The target is a flagellar protein from Paenibacillus: MSLNVVNCYRCGKIHIKNSYNMCPNCIKEVEQQYLKCTEYLRQNKQCTLQELSDATGVPVNVITKFIREGRISIRSNPNVVYHCEVCGTDIREGTICESCRARLAKEASHIQEDEKRRLAQQQQENNASYNIKDRLKDRLK

The starting design is an 82-residue minibinder: SEFIELFVEFLFYHESFDSEEEFRHDLAEFIREYGGSLEEYERAFRLLGRFVDEEKREYVEEMRRDFMYVFRYVMEERRRNQ

Co-folded model of the target and the binder:
């Protein structure tokens, strides 16, 4: 049998596979969450993230995901912030603050030096890693 | 390296997922699309473990176990589809 059914990754219900990986009801719910957040932000320029969440009924983690994905702009909402995943300081974009990003890059260079020695022994270029970076940048915008 | 940093940033994005199934799905798509050797992923988890506070070590190990499950699943999937 080749029925192409899957479980909705949001609610678990079985549905016919689609590009959203969600059942039709969850697709509608996410769209309504997005619309509620966008409208509230337009009307309430000074709101906080918690106020937005309370007013719309959309959980903070869902709103944060919308912001990180670029679906919701907070450019006009200076009091909307969320937290760096490492140190907890307030940020308005990405997943970690600039200080933690700098530290991550520093720690990665130690690991890169060890890999550089191993790659020289293997006599191969790592073109796949470069391609991954380019593709991932496009998805993280 | 750039791959290691990008994968670690992907793992931090995990905190935005509503469910374990959503995380596992996106992780599998990362592996399918970007490739990477097991050794590269292991280096990324070592970086993450050194980078985060000691209290988060168990959480990092849990993510590594989830990663290993998904990685093996994707590799077996590829073998069957050859």
């Amino acid at each position: 049998m080749s029925l192409n059914v899957v479980n909705c990754y949001r609610c678990g219900k079985i549905h016919i596979k689609n590009s959203y990986n969600m059942c039709p009801n969850c697709i509608k719910e996410v769209e309504q969450q997005y619309l509620k957040c966008t409208e509230y932000l337009r009307q309430n320029k000074q709101c906080t993230l918690q106020e937005l969440s309370d007013a719309t009924g959309v959980p903070v983690n869902v709103i944060t995901k919308f912001i990180r994905e670029g679906r919701i702009s907070i450019r006009s909402n200076p009091n909307v912030v969320y937290h760096c995943e490492v140190c907890g300081t307030d940020i308005r974009e990405g997943t970690i603050c600039e200080s933690c990003r700098a530290r991550l890059a520093k720690e990665a260079s130690h690991i890169q030096e060890d890999e550089k020695r191993r790659l020289a022994q293997q006599q191969q270029e790592n073109n796949a890693s470069y391609n991954i970076k380019d593709r991932l940048k496009d998805r993280l915008k | 390296s750039e791959f290691i940093e990008l994968f670690v940033e992907f793992l931090f994005y995990h905190e935005s997922f509503d469910s374990e199934e959503e995380f596992r799905h996106d992780l599998a798509e990362f592996i399918r699309e970007y490739g990477g050797s097991l050794e590269e992923y292991e280096r990324a988890f070592r970086l993450l473990g050194r980078f985060v506070d000691e209290e988060k070590r168990e959480y990092v190990e849990e993510m590594r176990r989830d990663f290993m499950y998904v990685f093996r699943y994707v590799m077996e999937e590829r073998r069957r589809n050859q």

The site has three neighbouring parts. A target helix running from C100 to E115 offers nonpolar L104, A108 and I111 among charged side chains, with the loop residues V86 and I96 alongside. Another target helix presents a polar face of N61, T64, K65 and R68, and a loop near the target's N-terminus presents Y9. The binder's first helix reaches both target helices, its second lies against Y9, and its third follows the helix bearing L104.

All structures and changes in binding described here are computed predictions, and none has been checked by experiment. Each candidate is made from, and compared with, the best design so far, called the parent sequence.

Would the binder bind better or worse after F3->H/V8->L/Y13->Q/R50->H?

Worse, according to the prediction, so the starting design remains the parent. The candidate cannot be placed reliably on the target, leaving only the old contacts as evidence. Binder V8 rests on target L104, Y13 hydrogen-bonds to target E69, and R50 forms a salt bridge with target E107, while F3 has no lasting contact. A shorter, mostly neutral histidine would probably give up that salt bridge, but no single mutation can be blamed.

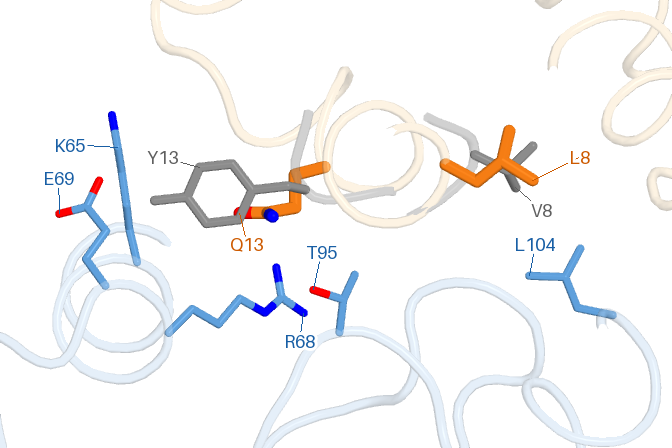
Binder Y13->Q and V8->L are shown with old side chains in gray, new ones in orange, and target K65, R68, E69, T95 and L104 in blue. Throughout, dashed lines are the polar contacts of just the one model drawn; the text follows the consensus of the predictions, so the two can differ.

Would Y13->A/E39->K leave the binder binding any differently from the parent sequence?

Yes, it is predicted to bind more strongly, and both mutations are carried forward. Binder A13 only grazes target R68 and T95, giving up the tyrosine's packing and hydrogen bond. Binder E39 pairs with target R118 but also sits near the like-charged E115, whereas K39 holds no steady contact. Salt bridges appear from binder D26 to target K65 and from binder R46 to target E115. Less bulk and less repulsion may let the helices settle better.

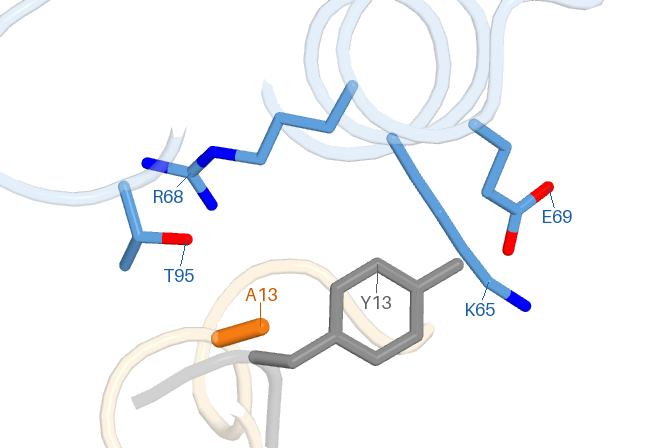
Binder Y13->A is shown beside target K65, R68, E69 and T95.

What would you expect E9->M/E21->Y/H25->Y/D26->H to do to the strength of binding, if anything?

It is expected to strengthen it, and this candidate becomes the parent. In the first helix, binder M9 trades a salt bridge with target R101 for packing against I96, R101 and L104. In the second, binder Y21, Y25 and H26 all lie against target Y9. Losing binder D26 removes a salt bridge to target K65, but also a like charge near target E69. Covering nonpolar and aromatic surface plausibly outweighs the lost ion pairs, though each mutation's share is unknown.

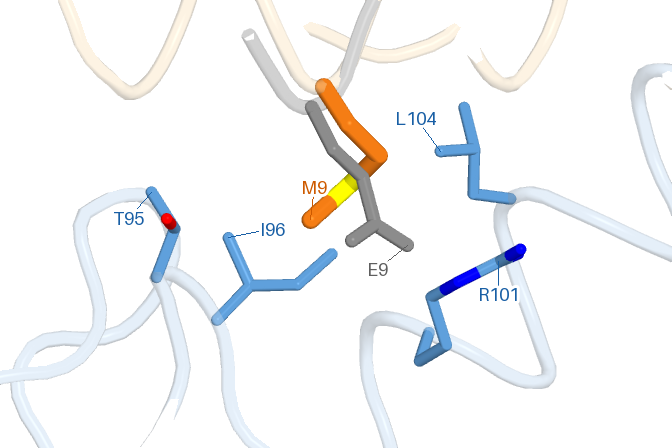
Binder E9->M is shown with target T95, I96, R101 and L104.

Is the A13->Y/Y21->Q candidate worse or better at binding than the parent sequence?

Worse, as modelled, and it is set aside. The restored binder Y13 leans on target R68, but the backbone hydrogen bond that A13 makes to that arginine is gone. Binder Q21 still meets target Y9 but no longer reaches G12, and binder H26 comes away from target Y9. The result fits a preference for a small residue at binder position 13, a ring at 21, or both.

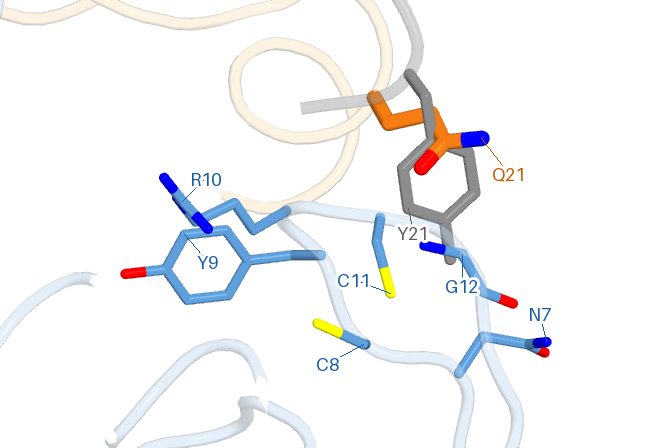
Binder Y21->Q is shown against the target stretch from N7 to G12, including Y9.

Is F51->R a gain or a loss for binding?

A large predicted loss, so F51 stays. This phenylalanine in the binder's third helix nestles among target V86, C100, R103 and L104, and with arginine there, no dependable bound arrangement emerges. The likely reason is that a largely nonpolar pocket gives a charge little compensation for leaving water, particularly beside the positive target R103.

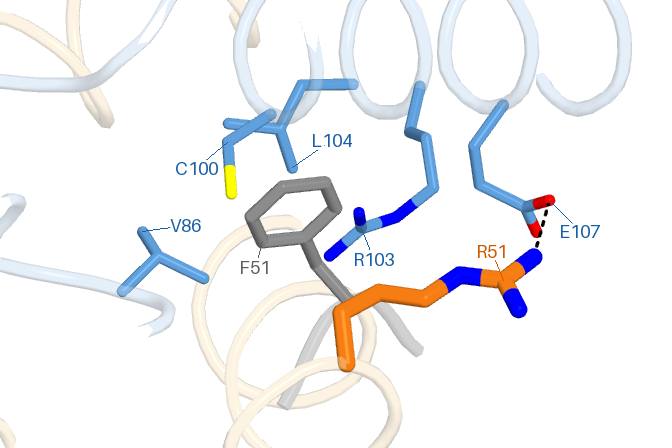
Binder F51->R is shown among target V86, C100, R103, L104 and E107.

What verdict would you give E22->A/Y25->R/E29->R/R46->K for binding the target?

Very unfavourable; predicted binding falls sharply, and the parent is kept. Where this candidate would sit is uncertain. In the parent, binder E22 and Y25 both touch target Y9, and E22 also pairs with target K65, while binder E29 and R46 make little or no contact. Removing acids and adding arginines makes the second helix more positive, which may suit the neighbourhood of that lysine poorly.

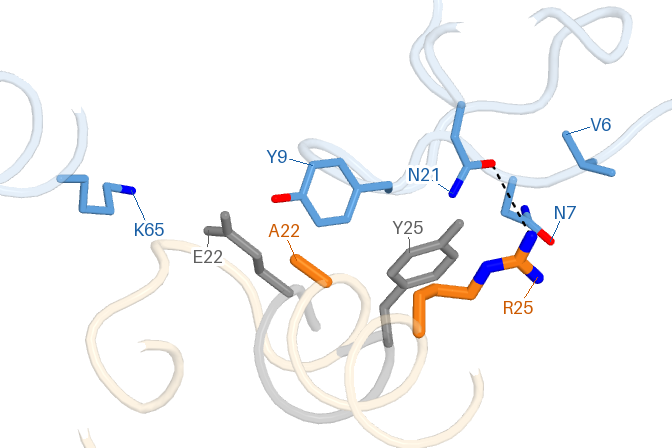
Binder Y25->R and E22->A are shown near target N7, Y9, N21 and K65.

Would the binder bind better or worse after F12->H/Y21->V/R43->N/L47->K?

Far worse in the prediction, which finds no convincing complex, and nothing is kept. Binder F12 normally covers target V86 and I96, and binder L47 lies on target L104, E107, A108 and I111. Histidine and lysine bring polarity to these mostly greasy surfaces, a plausible cause. Valine also lacks the reach of binder Y21 toward target Y9 and G12, whereas binder R43 has little contact to lose.

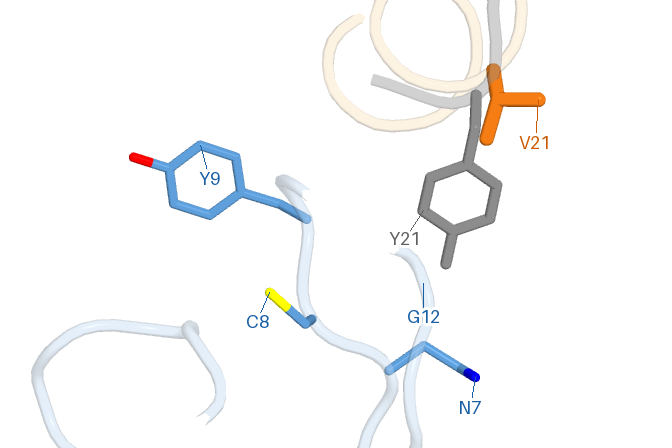
Binder Y21->V, with the candidate laid onto the parent's pose, is shown beside target N7, C8, Y9 and G12.

Would F17->M/Y25->N/R43->I/F51->A make the binder hold the target any differently?

Yes, it is computed to bind much more weakly, with no trustworthy placement, so the parent stands. The mutations strip aromatic rings from every part of the site. Binder F17 spreads across target N61, T64, K65, R68 and E85, binder Y25 meets target Y9, and binder F51 fills the pocket beside target V86. Alanine would leave that pocket mostly empty, although its effect cannot be separated from the others.

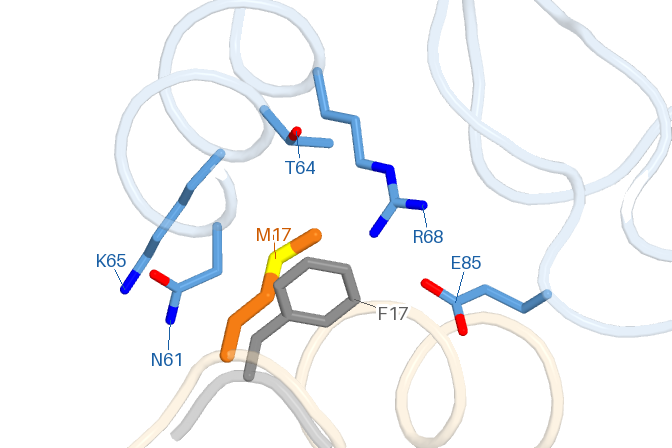
Binder F17->M is shown with target N61, T64, K65, R68 and E85.

What, if anything, should E22->Q/L47->M do to the strength of binding?

The expectation is weaker binding, and neither mutation is retained. Binder Q22 touches target Y9 and R10 but, being neutral, loses the salt bridge to K65. Binder M47 keeps most of leucine's neighbours but misses target A108, and binder R50 leaves target I111. A new salt bridge from binder R43 to target E115 apparently does not compensate. Even conservative replacements can give up a useful charge or shape.

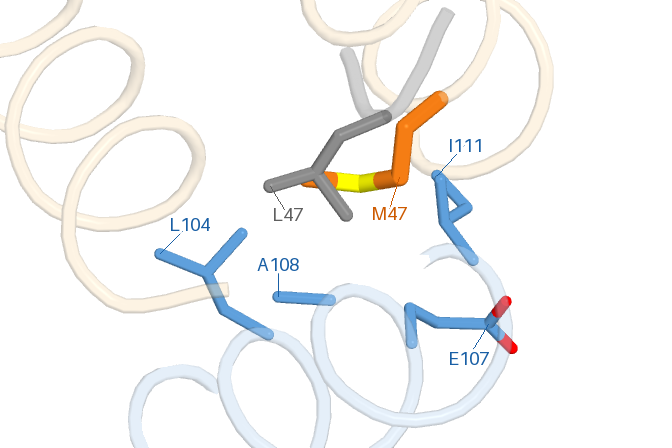
Binder L47->M is shown against target L104, E107, A108 and I111.

Is the I4->L/R50->Y candidate better or worse at binding than the parent sequence?

It is predicted to be worse, and the parent is unchanged. Binder position 4 contacts target A108 with either side chain. The clearer difference is at binder R50, which bridges to target E107 and D114 and lies along I111, whereas tyrosine merely brushes E107. This acidic stretch of the target probably prefers a long, positive partner, though I4->L may also contribute.

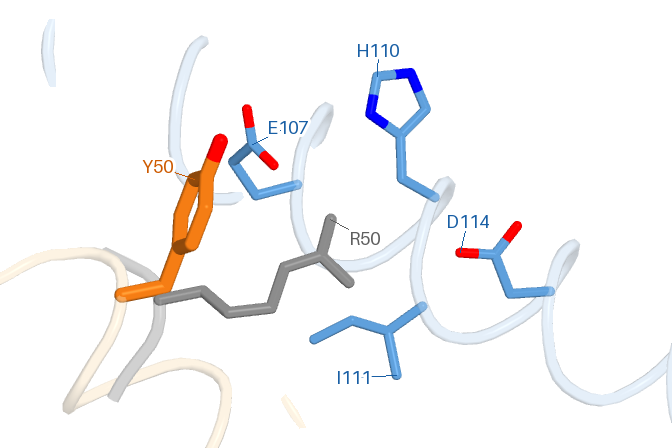
Binder R50->Y is shown with target E107, H110, I111 and D114.

Would you call F51->P a gain or a loss for binding?

A large loss by the computation, and it is discarded. No reliable complex is obtained. Proline cannot reach into the space between target V86, C100, R103 and L104 as phenylalanine does. It also lacks the backbone amide hydrogen that a helix uses, so it may distort the binder's third helix as well.

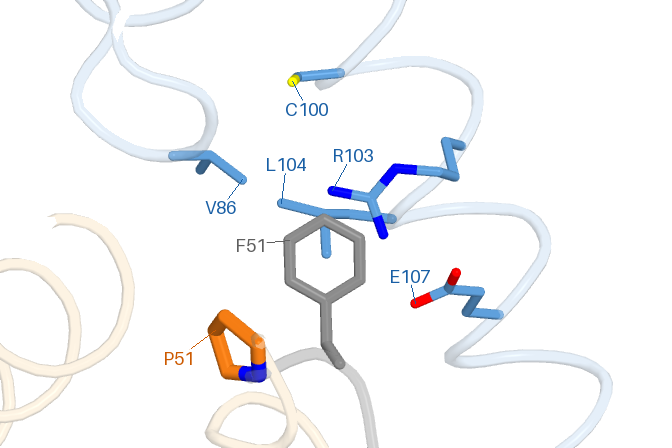
Binder F51->P is shown beside target V86, C100, R103, L104 and E107.

What is the verdict on L47->F/F51->M for binding the target?

Strongly unfavourable; modelled binding drops a long way, the candidate has no well-defined position, and the parent is retained. Binder L47 and F51 sit a helical turn apart, and both touch target L104. The replacements are still hydrophobic, which suggests that shape matters too. A ring at 47 may crowd the target helix, while a flexible methionine at 51 may fill the pocket less well.

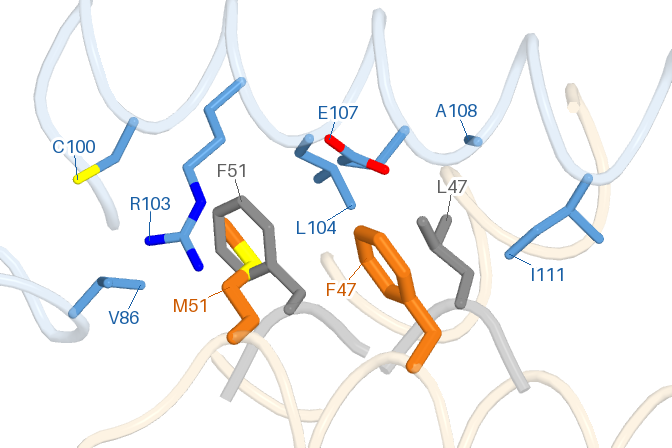
Binder F51->M and L47->F are shown with target V86, C100, R103, L104, A108 and I111.

Would binding be better or worse after S1->N/F51->W?

Much worse, the prediction says, and both mutations are dropped. Binder W51 still meets target V86, R103 and L104 and adds a hydrogen bond to E107, but it loses C100, and the binder shifts on the target. Binder N1 exchanges contact with target Q112 for a backbone hydrogen bond to A108. The larger ring may be unable to seat as phenylalanine does, although it is not tested alone.

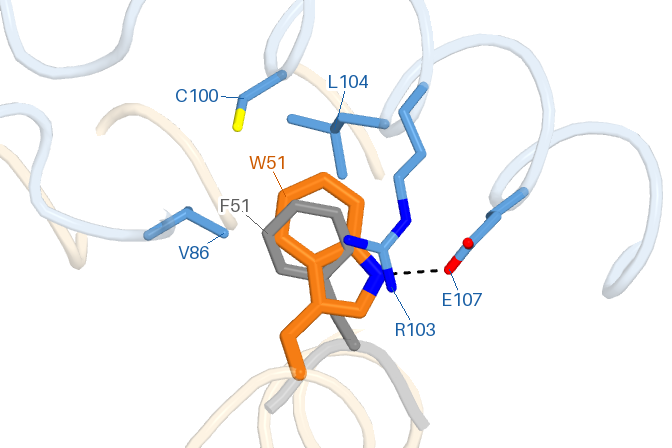
Binder F51->W is shown among target V86, C100, R103, L104 and E107.

Would M9->I leave the binder binding any differently from the parent sequence?

Yes, more strongly as predicted, and I9 is carried forward. Binder I9 keeps methionine's contacts with target I96, R101 and L104 and adds T95. Elsewhere, binder E5 comes to rest on target L104, and the backbone of binder F51 hydrogen-bonds to target R103. A branched, less flexible side chain may fit this patch more snugly and lose less freedom on binding.

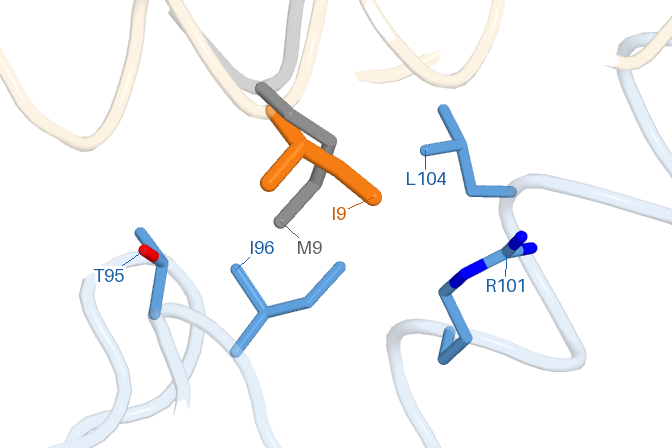
Binder M9->I is shown against target T95, I96, R101 and L104.

What would you expect E2->N to do to binding, if anything?

It is predicted to weaken it, so E2 stays. Binder E2 has no persistent contact, whereas N2 hydrogen-bonds to target Q112 and the backbone of A108. Those gains do not explain the result. The cost may lie elsewhere: binder E5, I9 and R50 lose touch with target A108, T95 and I111 respectively, and binder R43 approaches the like-charged target R118.

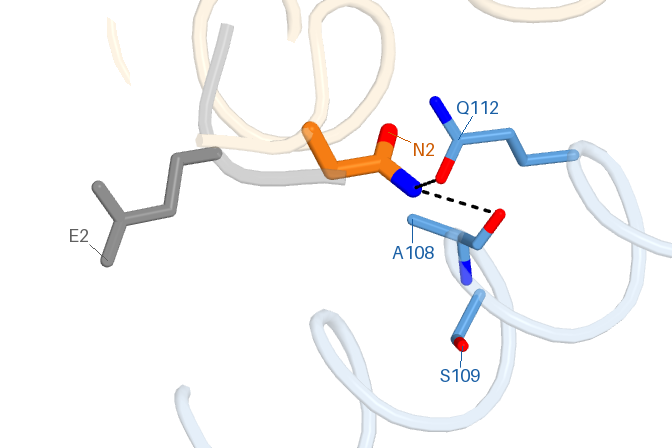
Binder E2->N is shown near target A108, S109 and Q112.

Is the E5->Y candidate worse or better at binding than the parent sequence?

Far worse, as computed, and it is not kept. Binder E5, in the first helix, forms a salt bridge with target R101 while lying across L104, A105 and A108. Tyrosine retains only L104 and A105, and binder I9 loses contact with target T95 and R101. The glutamate may both complement the arginine's charge and hold it where I9 can pack against it.

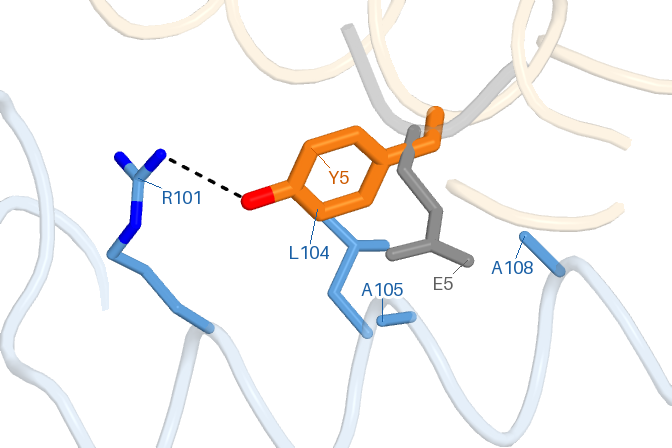
Binder E5->Y is shown with target R101, L104, A105 and A108.

Is A13->V/Y21->D/E22->Q/F51->L a gain or a loss for binding, in your view?

A heavy predicted loss, with no credible docking, so the parent carries on. Valine adds bulk where binder A13 sits close to target R68 and T95. Binder D21 offers no ring to target Y9, and binder Q22 no charge to target K65. Binder L51 lacks the flat face that phenylalanine presents to its pocket. Any of these could contribute.

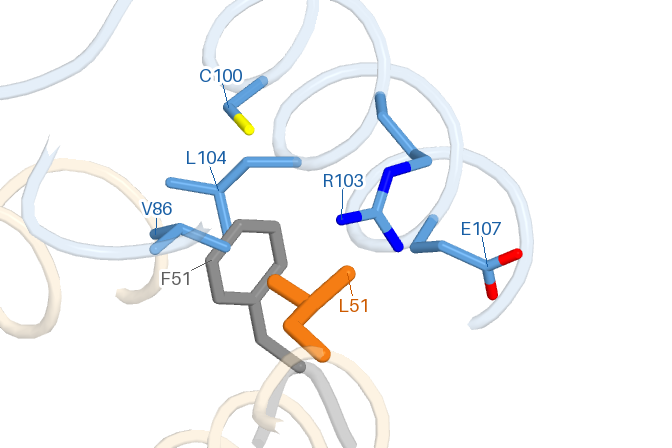
Binder F51->L is shown beside target V86, C100, R103, L104 and E107.

What verdict would you give E5->Y/E22->I/Y25->T/L47->W for binding?

Very unfavourable; predicted binding goes far down, no clear bound structure results, and the candidate is rejected. E5->Y is already costly alone, so the others' roles are uncertain. Isoleucine cannot replace the salt bridge from binder E22 to target K65, and threonine is probably too short to match binder Y25 against target Y9 and N21. Tryptophan may be too bulky where binder L47 fits between target L104 and I111.

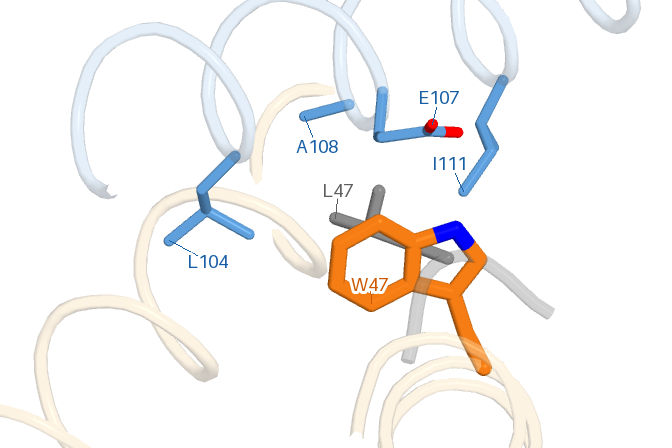
Binder L47->W is shown against target L104, E107, A108 and I111.

Which design comes out best overall?

It is the M9->I candidate, which differs from the start by E9->I/Y13->A/E21->Y/H25->Y/D26->H/E39->K. Its interface is confidently modelled, and it is predicted to bind far better than the starting design.

Its sequence is: SEFIELFVIFLFAHESFDSEYEFRYHLAEFIREYGGSLKEYERAFRLLGRFVDEEKREYVEEMRRDFMYVFRYVMEERRRNQ

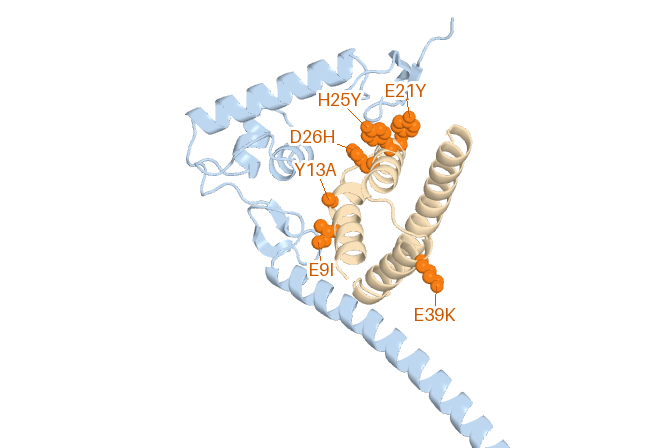
The whole final complex is shown with the target in pale blue, the binder in pale orange, and side chains that differ from the start as orange spheres.

What does this target want from a binder?

The predictions favour a closely fitted hydrophobic centre, with binder V8, I9, F12, L47 and F51 covering the surface around target V86, I96 and L104. Single mutations support isoleucine over methionine at 9 and phenylalanine over arginine or proline at 51, and every candidate that replaces F51 fares far worse. On the less direct evidence of combined mutations, they favour a small binder residue at 13, F17 across the target's polar helix, and rings at 21, 25 and 26 around target Y9.

Around that centre they favour complementary charges: binder E5 for target R101, binder E22 for target K65, and binder R50 for target E107 and D114. They argue against removing those charges, putting polar groups into the nonpolar centre, changing the size or shape of binder residues 47 and 51, or accepting an extra hydrogen bond at the expense of existing packing.